# Nanobody replacements against a gammaproteobacterial glutaredoxin

The target was a glutaredoxin from Gammaproteobacteria.

Target sequence: MSNIIIYTTAYCPYCVHAKRLLDSKTIEYTEISVGSDPTKRADMMQKSQRRTVPQIFNGDTHIGDCMELYGFESDGTLDKLLA

Starting nanobody (VHH), numbered sequentially along the chain: EVQLVESGGGLVQPGGSLRLSCAASGRTDSIIVSAWYRQAPGKGRELVAGIFPGLGILYADSVKGRFTISRDNAKNTLYLQMNSLRPEDTAVYYCVAFTRDDDDDDYYDYDHYAYWGQGTLVTVSS

A model of the two together, with the target as the first chain:
């Protein structure tokens, strides 16, 4: 069982793009909005070592940002990372 | 700062066409993502189409094959050609420029660095 989590802000265009890819694969994910929640923003930053959205995780494993997600899709490895 | 002015909205019958324009001025070289969002009555703003460096063009599923986004870089103008319009396309359409200040390399928040036009109303009704 995967536990896919995506950290986003309200109108982030790359967040929309990343969610579109996850939706196309029928992946269920939990969206955590960090735009108005400094605690969730700090948690994302600590867990990913990144300051940007989106950031995608499977459980405690950091998968990456939007460009990295599409890179894994392009090279055929994303389905394994999401599993 | 970026300033955006939309035009081209109006009343149109189902099956009709409209072309929206968005003229950009100011720090247009800071724009990373150019996009159209729309807001239907009682709904939030949703991405309709966007031009993403490195990823190309994204369309909402509901508009694929009917809408075409394009940009004239010489005129700093973003376009949305809307064909085969349906009543569910009725919304205020916003041109949006997502920017990055070149000295903000510690944090990047697209909502904070977005510049929105005032919107242009598209009404599709018989």
């Amino acid at each position: 069982m995967s536990n896919i989590i995506i950290y986003t802000t309200a109108y982030c265009p790359y967040c929309v793009h990343a969610k579109r890819l996850l939706d196309s694969k029928t992946i269920e994910y939990t969206e955590i909005s960090v735009g108005s929640d400094p605690t969730k923003r700090a948690d994302m930053m600590q867990k990913s070592q990144r300051r940007t959205v989106p950031q995608i995780f499977n459980g405690d494993t950091h998968i990456g940002d939007c460009m990295e997600l599409y890179g894994f899709e392009s090279d055929g490895t994303l389905d394994k990372l999401l599993a | 700062e970026v300033q955006l002015v939309e035009s081209g909205g109006g009343l149109v019958q189902p099956g009709g066409s409209l072309r929206l324009s968005c003229a950009a001025s100011g720090r247009t070289d800071s724009i990373i993502v150019s996009a159209w969002y729309r807001q239907a009555p009682g709904k939030g703003r949703e991405l309709v189409a966007g031009i993403f460096p490195g990823l190309g063009i994204l369309y909402a599923d509901s508009v694929k094959g009917r809408f075409t986004i394009s940009r004239d870089n010489a005129k700093n103008t973003l376009y949305l050609q809307m064909n085969s319009l349906r009543p569910e396309d009725t919304a205020v359409y916003y041109c949006v420029a997502f920017t990055r200040d070149d000295d903000d390399d510690d944090y990047y928040d697209y909502d904070h660095y977005a510049y929105w036009g005032q919107g242009t109303l598209v009404t599709v009704s018989s």

All structures and binding outcomes here were computed predictions, and none was measured.

## 1. Gly54Arg/Asp106Glu

Gly54Arg/Asp106Glu ranked better than the starting design and became the parent for subsequent mutants. In the binder's CDR2, Gly54 had only grazed target Met67, whereas the long arginine side chain lay against it. In CDR3, Asp106 had made a backbone hydrogen bond to target Arg51, but Glu106 found no lasting partner. Binder Asp111 gained a hydrogen bond to target Thr9, while binder Tyr108 loosened from target Thr52. The added packing may have helped, though neither replacement was tested alone.

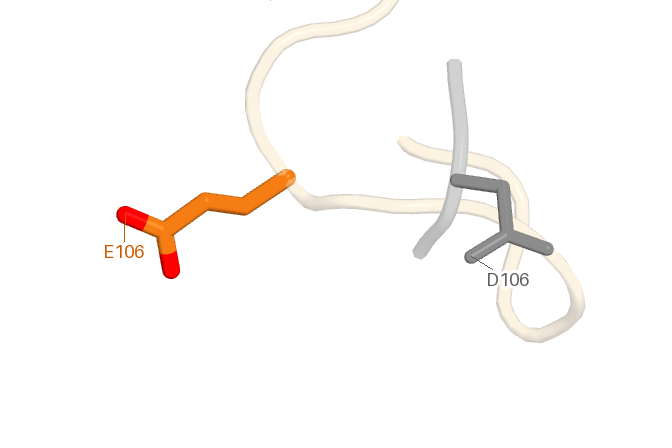
Asp106Glu, with the old binder overlaid on the new pose, the old side chain gray and the new one orange; target residues, blue in other close-ups, are too distant to appear. These views use one predicted model apiece and draw its polar contacts as dashes; some don't hold up in repeat predictions, and the text doesn't count them.

## 2. Phe52Leu/Leu58Asp

The calculation disfavored Phe52Leu/Leu58Asp, and the parent was kept. Binder Phe52 had covered target Pro13, Tyr14 and His17, but the smaller leucine reached only Pro13. Asp58 exchanged leucine's packing on target Val16 and Arg20 for a hydrogen bond to His17 and a salt bridge with Arg20. Binder Val33 also left target Pro13 and Tyr14, so lost nonpolar contact may have outweighed the polar gains.

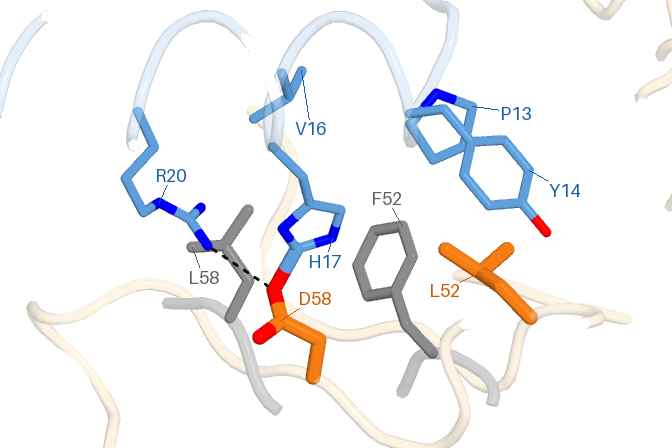
Phe52Leu and Leu58Asp beside target Pro13, Tyr14, Val16, His17 and Arg20.

## 3. Phe52Leu/Tyr107Phe

Phe52Leu/Tyr107Phe ranked worse and was dropped. Leu52 held target Pro13 and Tyr14 but gave up His17. Binder position 107 stayed peripheral, brushing target Thr52 instead of Arg51. As in the previous mutant, binder Val33 lost target Pro13 and Tyr14, and binder Leu55 lost target Tyr70, suggesting that the Phe52 ring helped seat its neighbors in this parent.

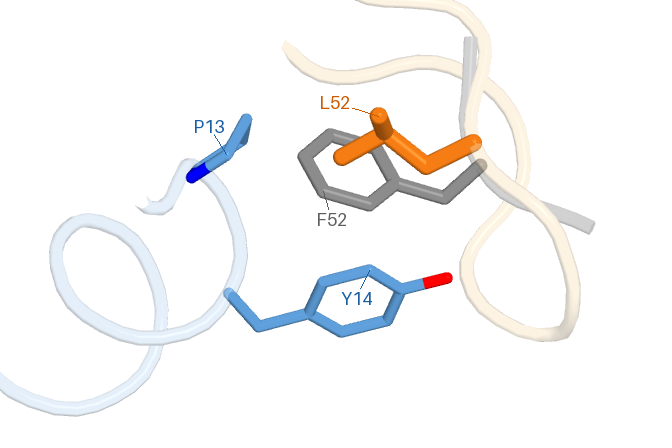
Phe52Leu with target Pro13 and Tyr14, the old binder overlaid on the new pose.

## 4. Leu55Gln/Tyr110Phe

Leu55Gln/Tyr110Phe was predicted to be very harmful and was discarded. In the parent, Leu55 had nestled among target Tyr14, His17, Met67 and Tyr70, and binder Tyr110 had rested on target Cys12, Pro13 and Tyr14. The mutant could not be placed reliably, so its contacts were unknown. A polar amide plausibly suited leucine's largely hydrophobic site poorly, but removal of the tyrosine hydroxyl could also have mattered.

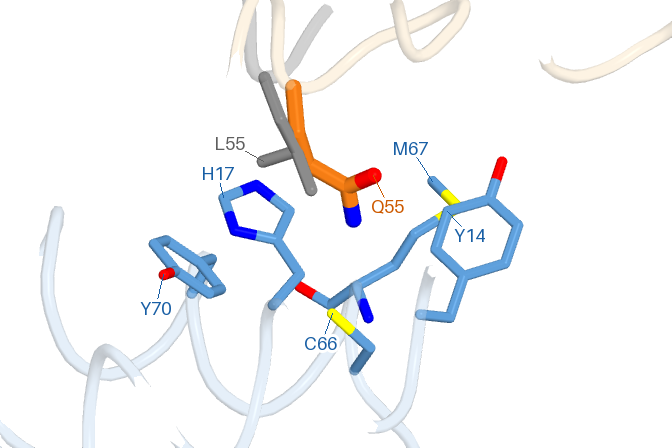
Leu55Gln among target Tyr14, His17, Cys66, Met67 and Tyr70.

## 5. Pro53Arg/Leu58Asp

Pro53Arg/Leu58Asp was predicted to be harmless, ranking about level with the parent, which stayed. Arg53, like proline, only skimmed target Tyr14. Asp58 again formed a hydrogen bond to target His17 and a salt bridge with Arg20. Other contacts shifted both ways: the backbone bond to target Arg20 passed from binder Tyr59 to Leu47, binder Tyr110 reached target Val53, and binder Asp109 lost its salt bridge with target Arg41. Gains and losses apparently balanced.

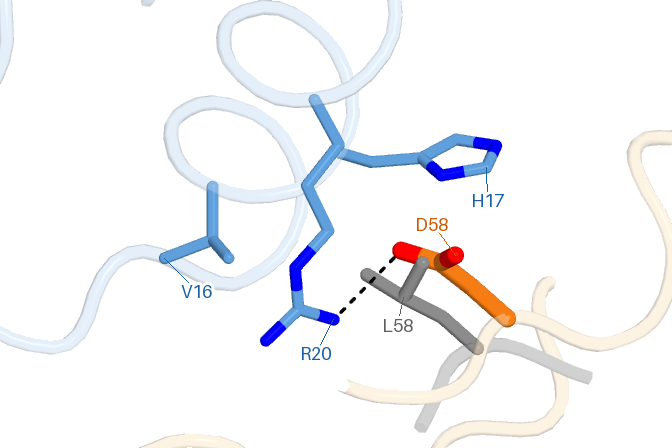
Leu58Asp with target Val16, His17 and Arg20.

## 6. Leu55Lys/Tyr110Trp

The Leu55Lys/Tyr110Trp mutant ranked far worse and was set aside. Trp110 preserved tyrosine's contacts with target Cys12, Pro13 and Tyr14. Lys55, however, kept none of leucine's packing, and neighboring binder Arg54 came away from target Met67. This pointed to the cost of putting a charge at a hydrophobic site, although the bulkier tryptophan could have contributed.

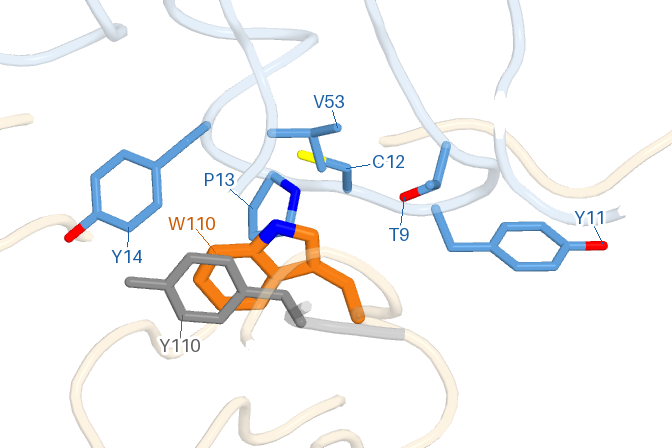
Tyr110Trp near target Tyr11, Cys12, Pro13, Tyr14 and Val53.

## 7. Phe52Gln/Tyr59Leu/Tyr108Arg

Phe52Gln/Tyr59Leu/Tyr108Arg was strongly disfavored, leaving the parent in place. Binder Phe52 had lain across target Pro13, Tyr14 and His17. Binder Tyr59 had made a backbone hydrogen bond to target Arg20, and binder Tyr108 had sat lightly by target Arg51 and Thr52. Glutamine removed an aromatic surface and arginine risked repulsion from Arg51, but with no dependable model of the complex, both explanations remained guesses.

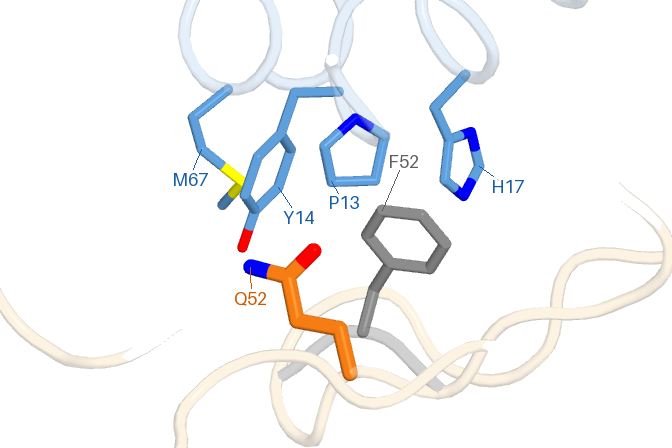
Phe52Gln overlaid on the parent's pose, with target Pro13, Tyr14, His17 and Met67.

## 8. Val33Trp/Arg54Val/Tyr110Met

Val33Trp/Arg54Val/Tyr110Met ranked far below the parent and was not kept. Binder Val33 and Tyr110 had shared target Pro13 and Tyr14, while binder Arg54 had leaned on target Met67. No trustworthy pose emerged. Tryptophan might have crowded the valine's space, and the other replacements shortened one side chain and removed a ring, but their effects could not be separated.

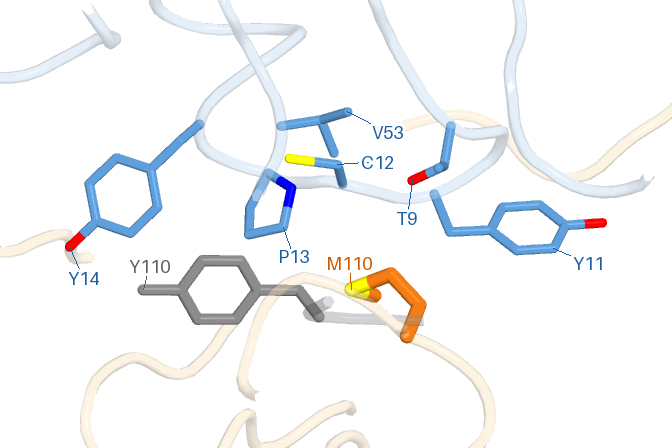
Tyr110Met overlaid on the parent's pose, near target Cys12, Pro13 and Tyr14.

## 9. Leu58Asp/Tyr59His/Tyr107Glu

Leu58Asp/Tyr59His/Tyr107Glu was predicted to be harmful, so the parent remained. Asp58 made its polar links to target His17 and Arg20, but His59 lacked tyrosine's backbone bond to Arg20, and Glu107 lost even the faint contact with target Arg51. Binder Asp111 also lost its hydrogen bonds to the backbone of target Ala10, Tyr11 and Cys12. That indirect disturbance may have been the larger cost.

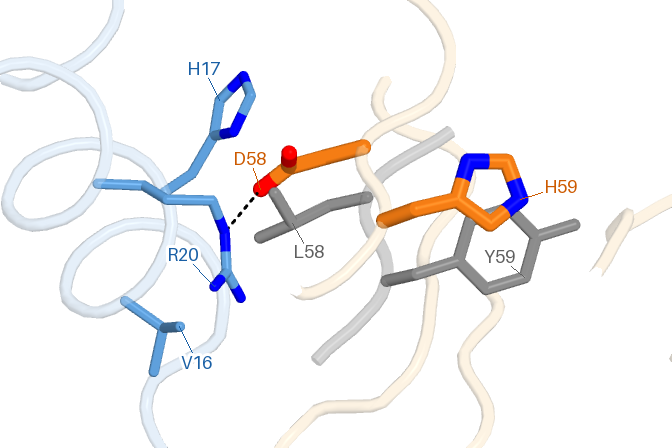
Leu58Asp and Tyr59His beside target Val16, His17 and Arg20.

## 10. Leu58Asn/Tyr108Leu

The calculation strongly disfavored Leu58Asn/Tyr108Leu, and it was dropped. Binder Leu58 had contacted target Val16, His17 and Arg20, whereas binder Tyr108 had hardly engaged the target. Asparagine offered neither leucine's hydrophobic surface nor aspartate's charge, which was one possible explanation. The mutant's placement was too uncertain for contacts to settle the matter.

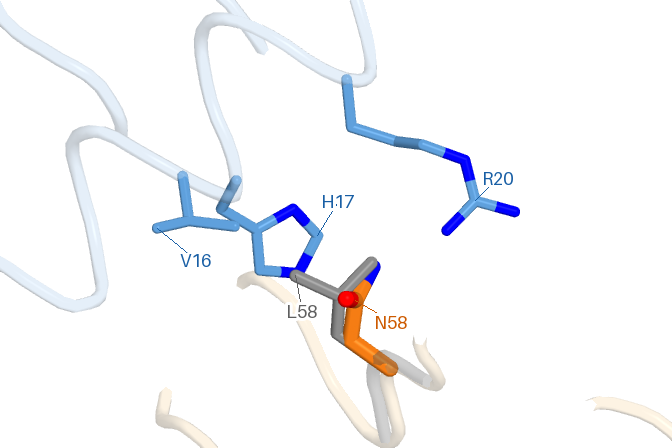
Leu58Asn overlaid on the parent's pose, with target Val16, His17 and Arg20.

## 11. Leu58Asp/Asp101Pro/Tyr107Phe

Leu58Asp/Asp101Pro/Tyr107Phe was predicted to be helpful, and all three replacements entered the parent. Where Tyr107 had merely brushed target Arg51, Phe107 settled into a pocket formed by target Thr9, Val34, Arg41, Met44, Met45, Arg51, Thr52 and Val53. Without a hydroxyl to satisfy, the ring was probably easier to bury among methionines and valines. Asp58 paired with target His17 and Arg20, and binder Asp103 gained a backbone hydrogen bond to target Arg51.

Binder position 101 had no stable target contact before or after. Since Phe107 had missed the pocket in mutant 3, proline may have shaped CDR3 to allow entry, but no mutant isolated that effect.

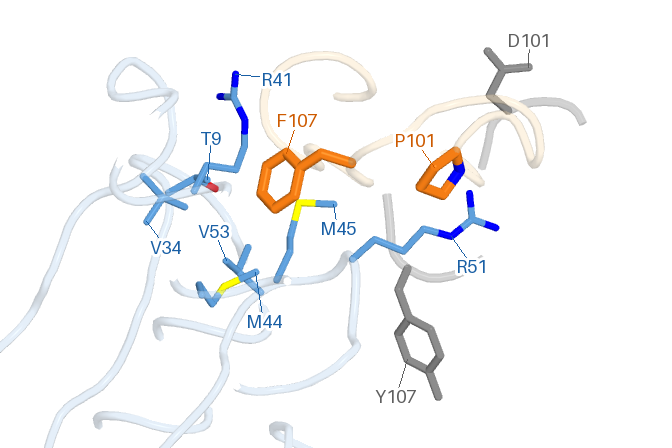
Tyr107Phe and Asp101Pro with target Val34, Arg41, Met44, Met45 and Arg51, the old binder overlaid on the new pose.

## 12. Phe107Tyr/Tyr108Leu/Asp111Glu

Phe107Tyr/Tyr108Leu/Asp111Glu ranked far worse than the new parent and was discarded. Tyr107 retained only target Arg41 and Arg51 from the pocket. In this parent, Tyr108 had hydrogen-bonded to target Arg51 and rested against Arg51 and Thr52, all of which leucine lost. Glu111 still touched target Ala10 and Tyr11 but lacked aspartate's hydrogen bonds to Thr9 and the backbone of Ala10 through Cys12. Any of these losses could have contributed.

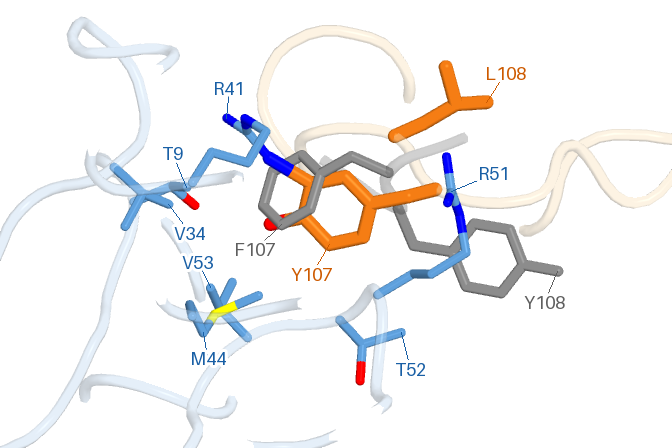
Phe107Tyr and Tyr108Leu near target Val34, Arg41, Met44, Arg51 and Thr52.

## 13. Arg54Gly/Phe107Tyr/Asp111Glu

Arg54Gly/Phe107Tyr/Asp111Glu was predicted to be very harmful, and the parent stood. Gly54 surrendered the packing on target Met67. Tyr107 reached only target Val34, Arg41 and Met45, again suggesting that the hydroxyl hindered full entry into the pocket. Of aspartate's hydrogen bonds, Glu111 kept just the one to the backbone of target Ala10. Binder Tyr108, though unchanged, lost packing and a hydrogen bond with target Arg51.

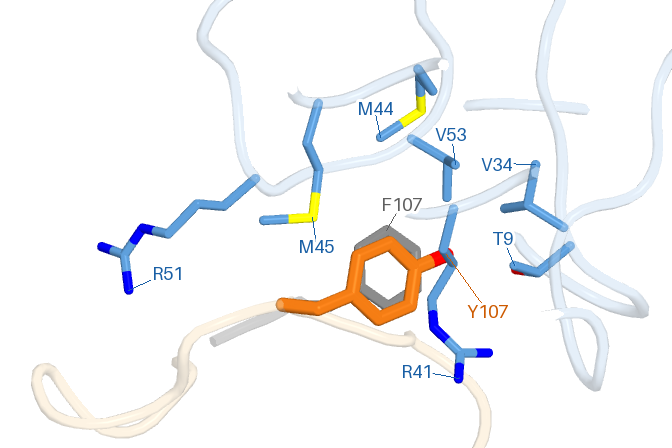
Phe107Tyr with target Val34, Arg41, Met44, Met45 and Arg51.

## 14. Ile31Thr/Asp111Glu

The calculation heavily disfavored Ile31Thr/Asp111Glu, which was not carried forward. Neither residue at binder position 31 engaged the target steadily. Glu111 stayed beside target Ala10 and Tyr11 but lost all of aspartate's hydrogen bonds to that loop, and binder Val33 slipped off target Pro13 and Tyr14. With the charge unchanged, the extra methylene probably misplaced the carboxylate, although an indirect effect of Thr31 could not be excluded.

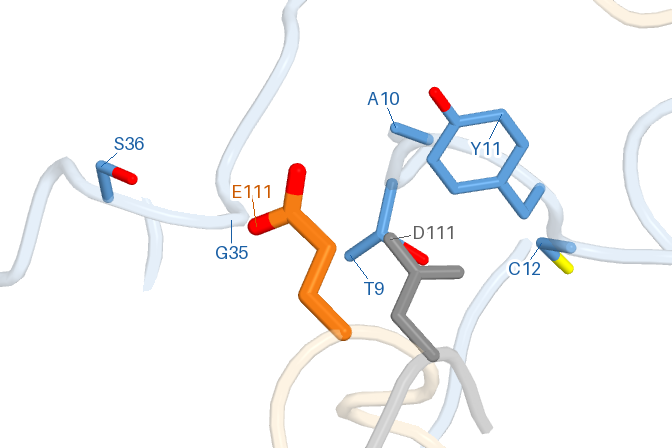
Asp111Glu beside target Thr9, Ala10, Tyr11 and Cys12.

## 15. Phe52Leu/Pro53Arg

Phe52Leu/Pro53Arg was favored by the calculation and became the parent. Leu52 kept target Tyr14 and His17 while releasing Pro13, which binder Leu47 picked up. Binder Leu55 gained target Cys66, and Arg53 only skimmed target Tyr14, as proline had. Unlike in mutants 2 and 3, binder Val33 held its contacts. Leucine at 52 thus seemed to depend on its surroundings, whether the accompanying arginine or the replacements inherited from mutant 11.

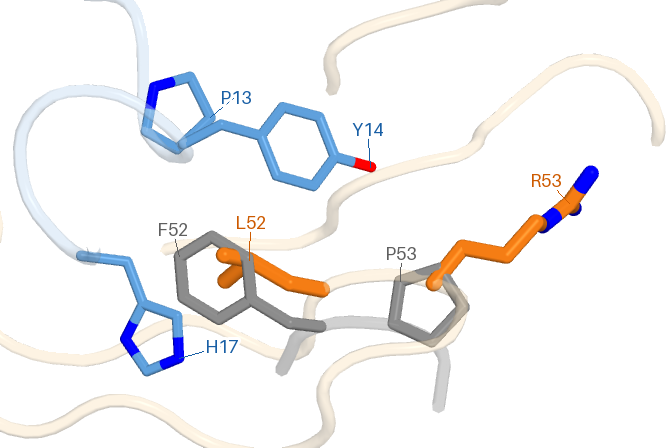
Phe52Leu and Pro53Arg with target Pro13, Tyr14 and His17.

## 16. Leu52Met/Phe107Tyr/Tyr108Asp

Leu52Met/Phe107Tyr/Tyr108Asp ranked much worse and was set aside. Met52 added target Pro13 to leucine's contacts, and Asp108 traded tyrosine's hydrogen bonds with target Arg51 for a salt bridge. Tyr107, however, left the pocket and only grazed target Arg41, while binder Asp111 lost hydrogen bonds to target Thr9 and Tyr11. The new charge pair apparently could not make up for a poorly seated CDR3.

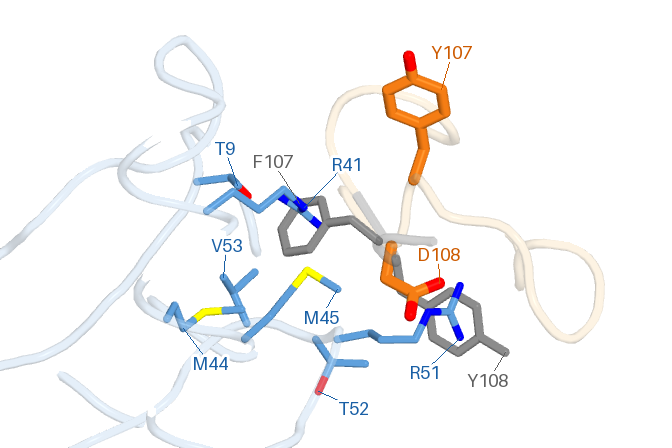
Phe107Tyr and Tyr108Asp near target Arg41, Met44, Met45, Arg51 and Thr52.

## 17. Leu52His/Arg53Val

Leu52His/Arg53Val was predicted to be highly harmful, so the parent was retained. His52 touched target Pro13 instead of Tyr14 and His17, and the binder's new Val53 lost arginine's slight contact with target Tyr14. Binder Val33 also left that tyrosine, and binder Leu55 left target Cys66. The more polar histidine may have suited this patch poorly, or the branched valine may have altered CDR2.

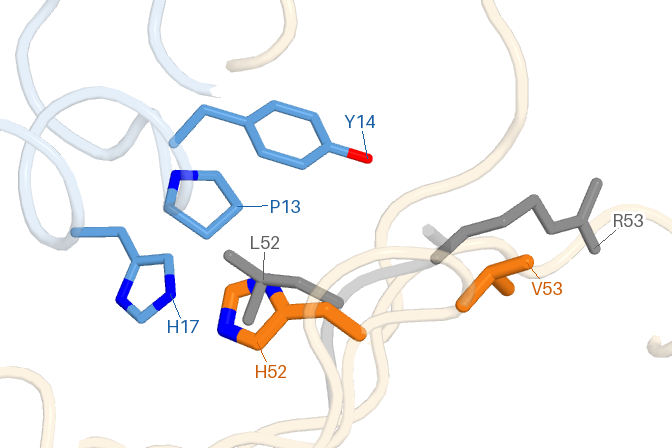
Leu52His and Arg53Val beside target Pro13, Tyr14 and His17.

## 18. Asp105Tyr/Tyr108Leu/Asp111Glu

Asp105Tyr/Tyr108Leu/Asp111Glu ranked worse and was not adopted. Tyr105 and Leu108 both preserved backbone hydrogen bonds to target Arg51, which need no particular binder side chain. Leu108 stayed on target Thr52 but lost tyrosine's packing and additional hydrogen bond with Arg51. Glu111 touched only target Tyr11, once more failing to reproduce aspartate's hydrogen bonds, a likely part of the decline.

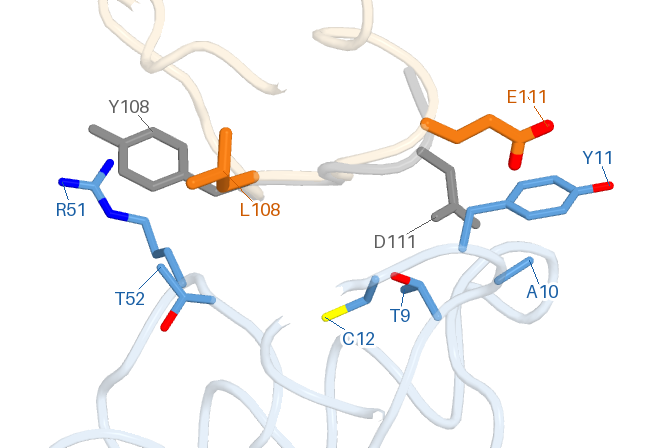
Asp111Glu and Tyr108Leu with target Thr9, Ala10, Tyr11, Cys12, Arg51 and Thr52.

## Final design and predicted preferences

Mutant 15 was the best overall. It carried Phe52Leu/Pro53Arg/Gly54Arg/Leu58Asp/Asp101Pro/Asp106Glu/Tyr107Phe, ranked far better than the start and had a confidently predicted interface.

Final sequence: EVQLVESGGGLVQPGGSLRLSCAASGRTDSIIVSAWYRQAPGKGRELVAGILRRLGIDYADSVKGRFTISRDNAKNTLYLQMNSLRPEDTAVYYCVAFTRPDDDDEFYDYDHYAYWGQGTLVTVSS

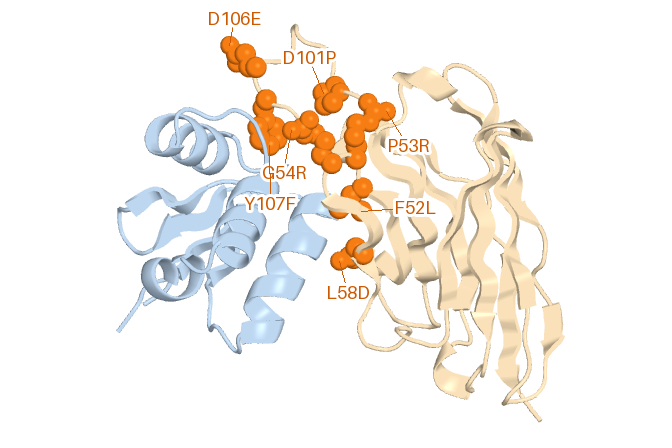
The final complex, with the target pale blue, the binder pale orange and side chains that differ from the start as orange spheres.

In the binder's CDR3, the predictions favored phenylalanine at 107 for the pocket around target Val34, Met44 and Met45, a fit seen only alongside binder Pro101 and Asp58. They favored a short carboxylate, Asp111, for the target's Thr9 to Cys12 loop. Tyrosines were retained at binder position 108, against target Arg51 and Thr52, and at 110, against target Cys12 and Tyr14.

In CDR2, they favored hydrophobic side chains at 52 and 55 against target Tyr14 and His17, with the choice of leucine or phenylalanine at 52 depending on context. Binder Arg54 lay on target Met67, and binder Asp58 complemented target His17 and Arg20, though that pairing never guaranteed a better rank. Binder Val33, Tyr37, Arg45, Leu47, Phe98 and Trp116 completed the surface around target Tyr11 and Pro13.

The calculation disfavored mutants with polar or charged residues at binder positions 52 or 55, a hydroxyl restored at 107, glutamate at 111, or replacements of Tyr108 or Tyr110. Because every mutant combined replacements, these preferences remained inferences, best supported where the same contacts were lost repeatedly, as at 107 and 111.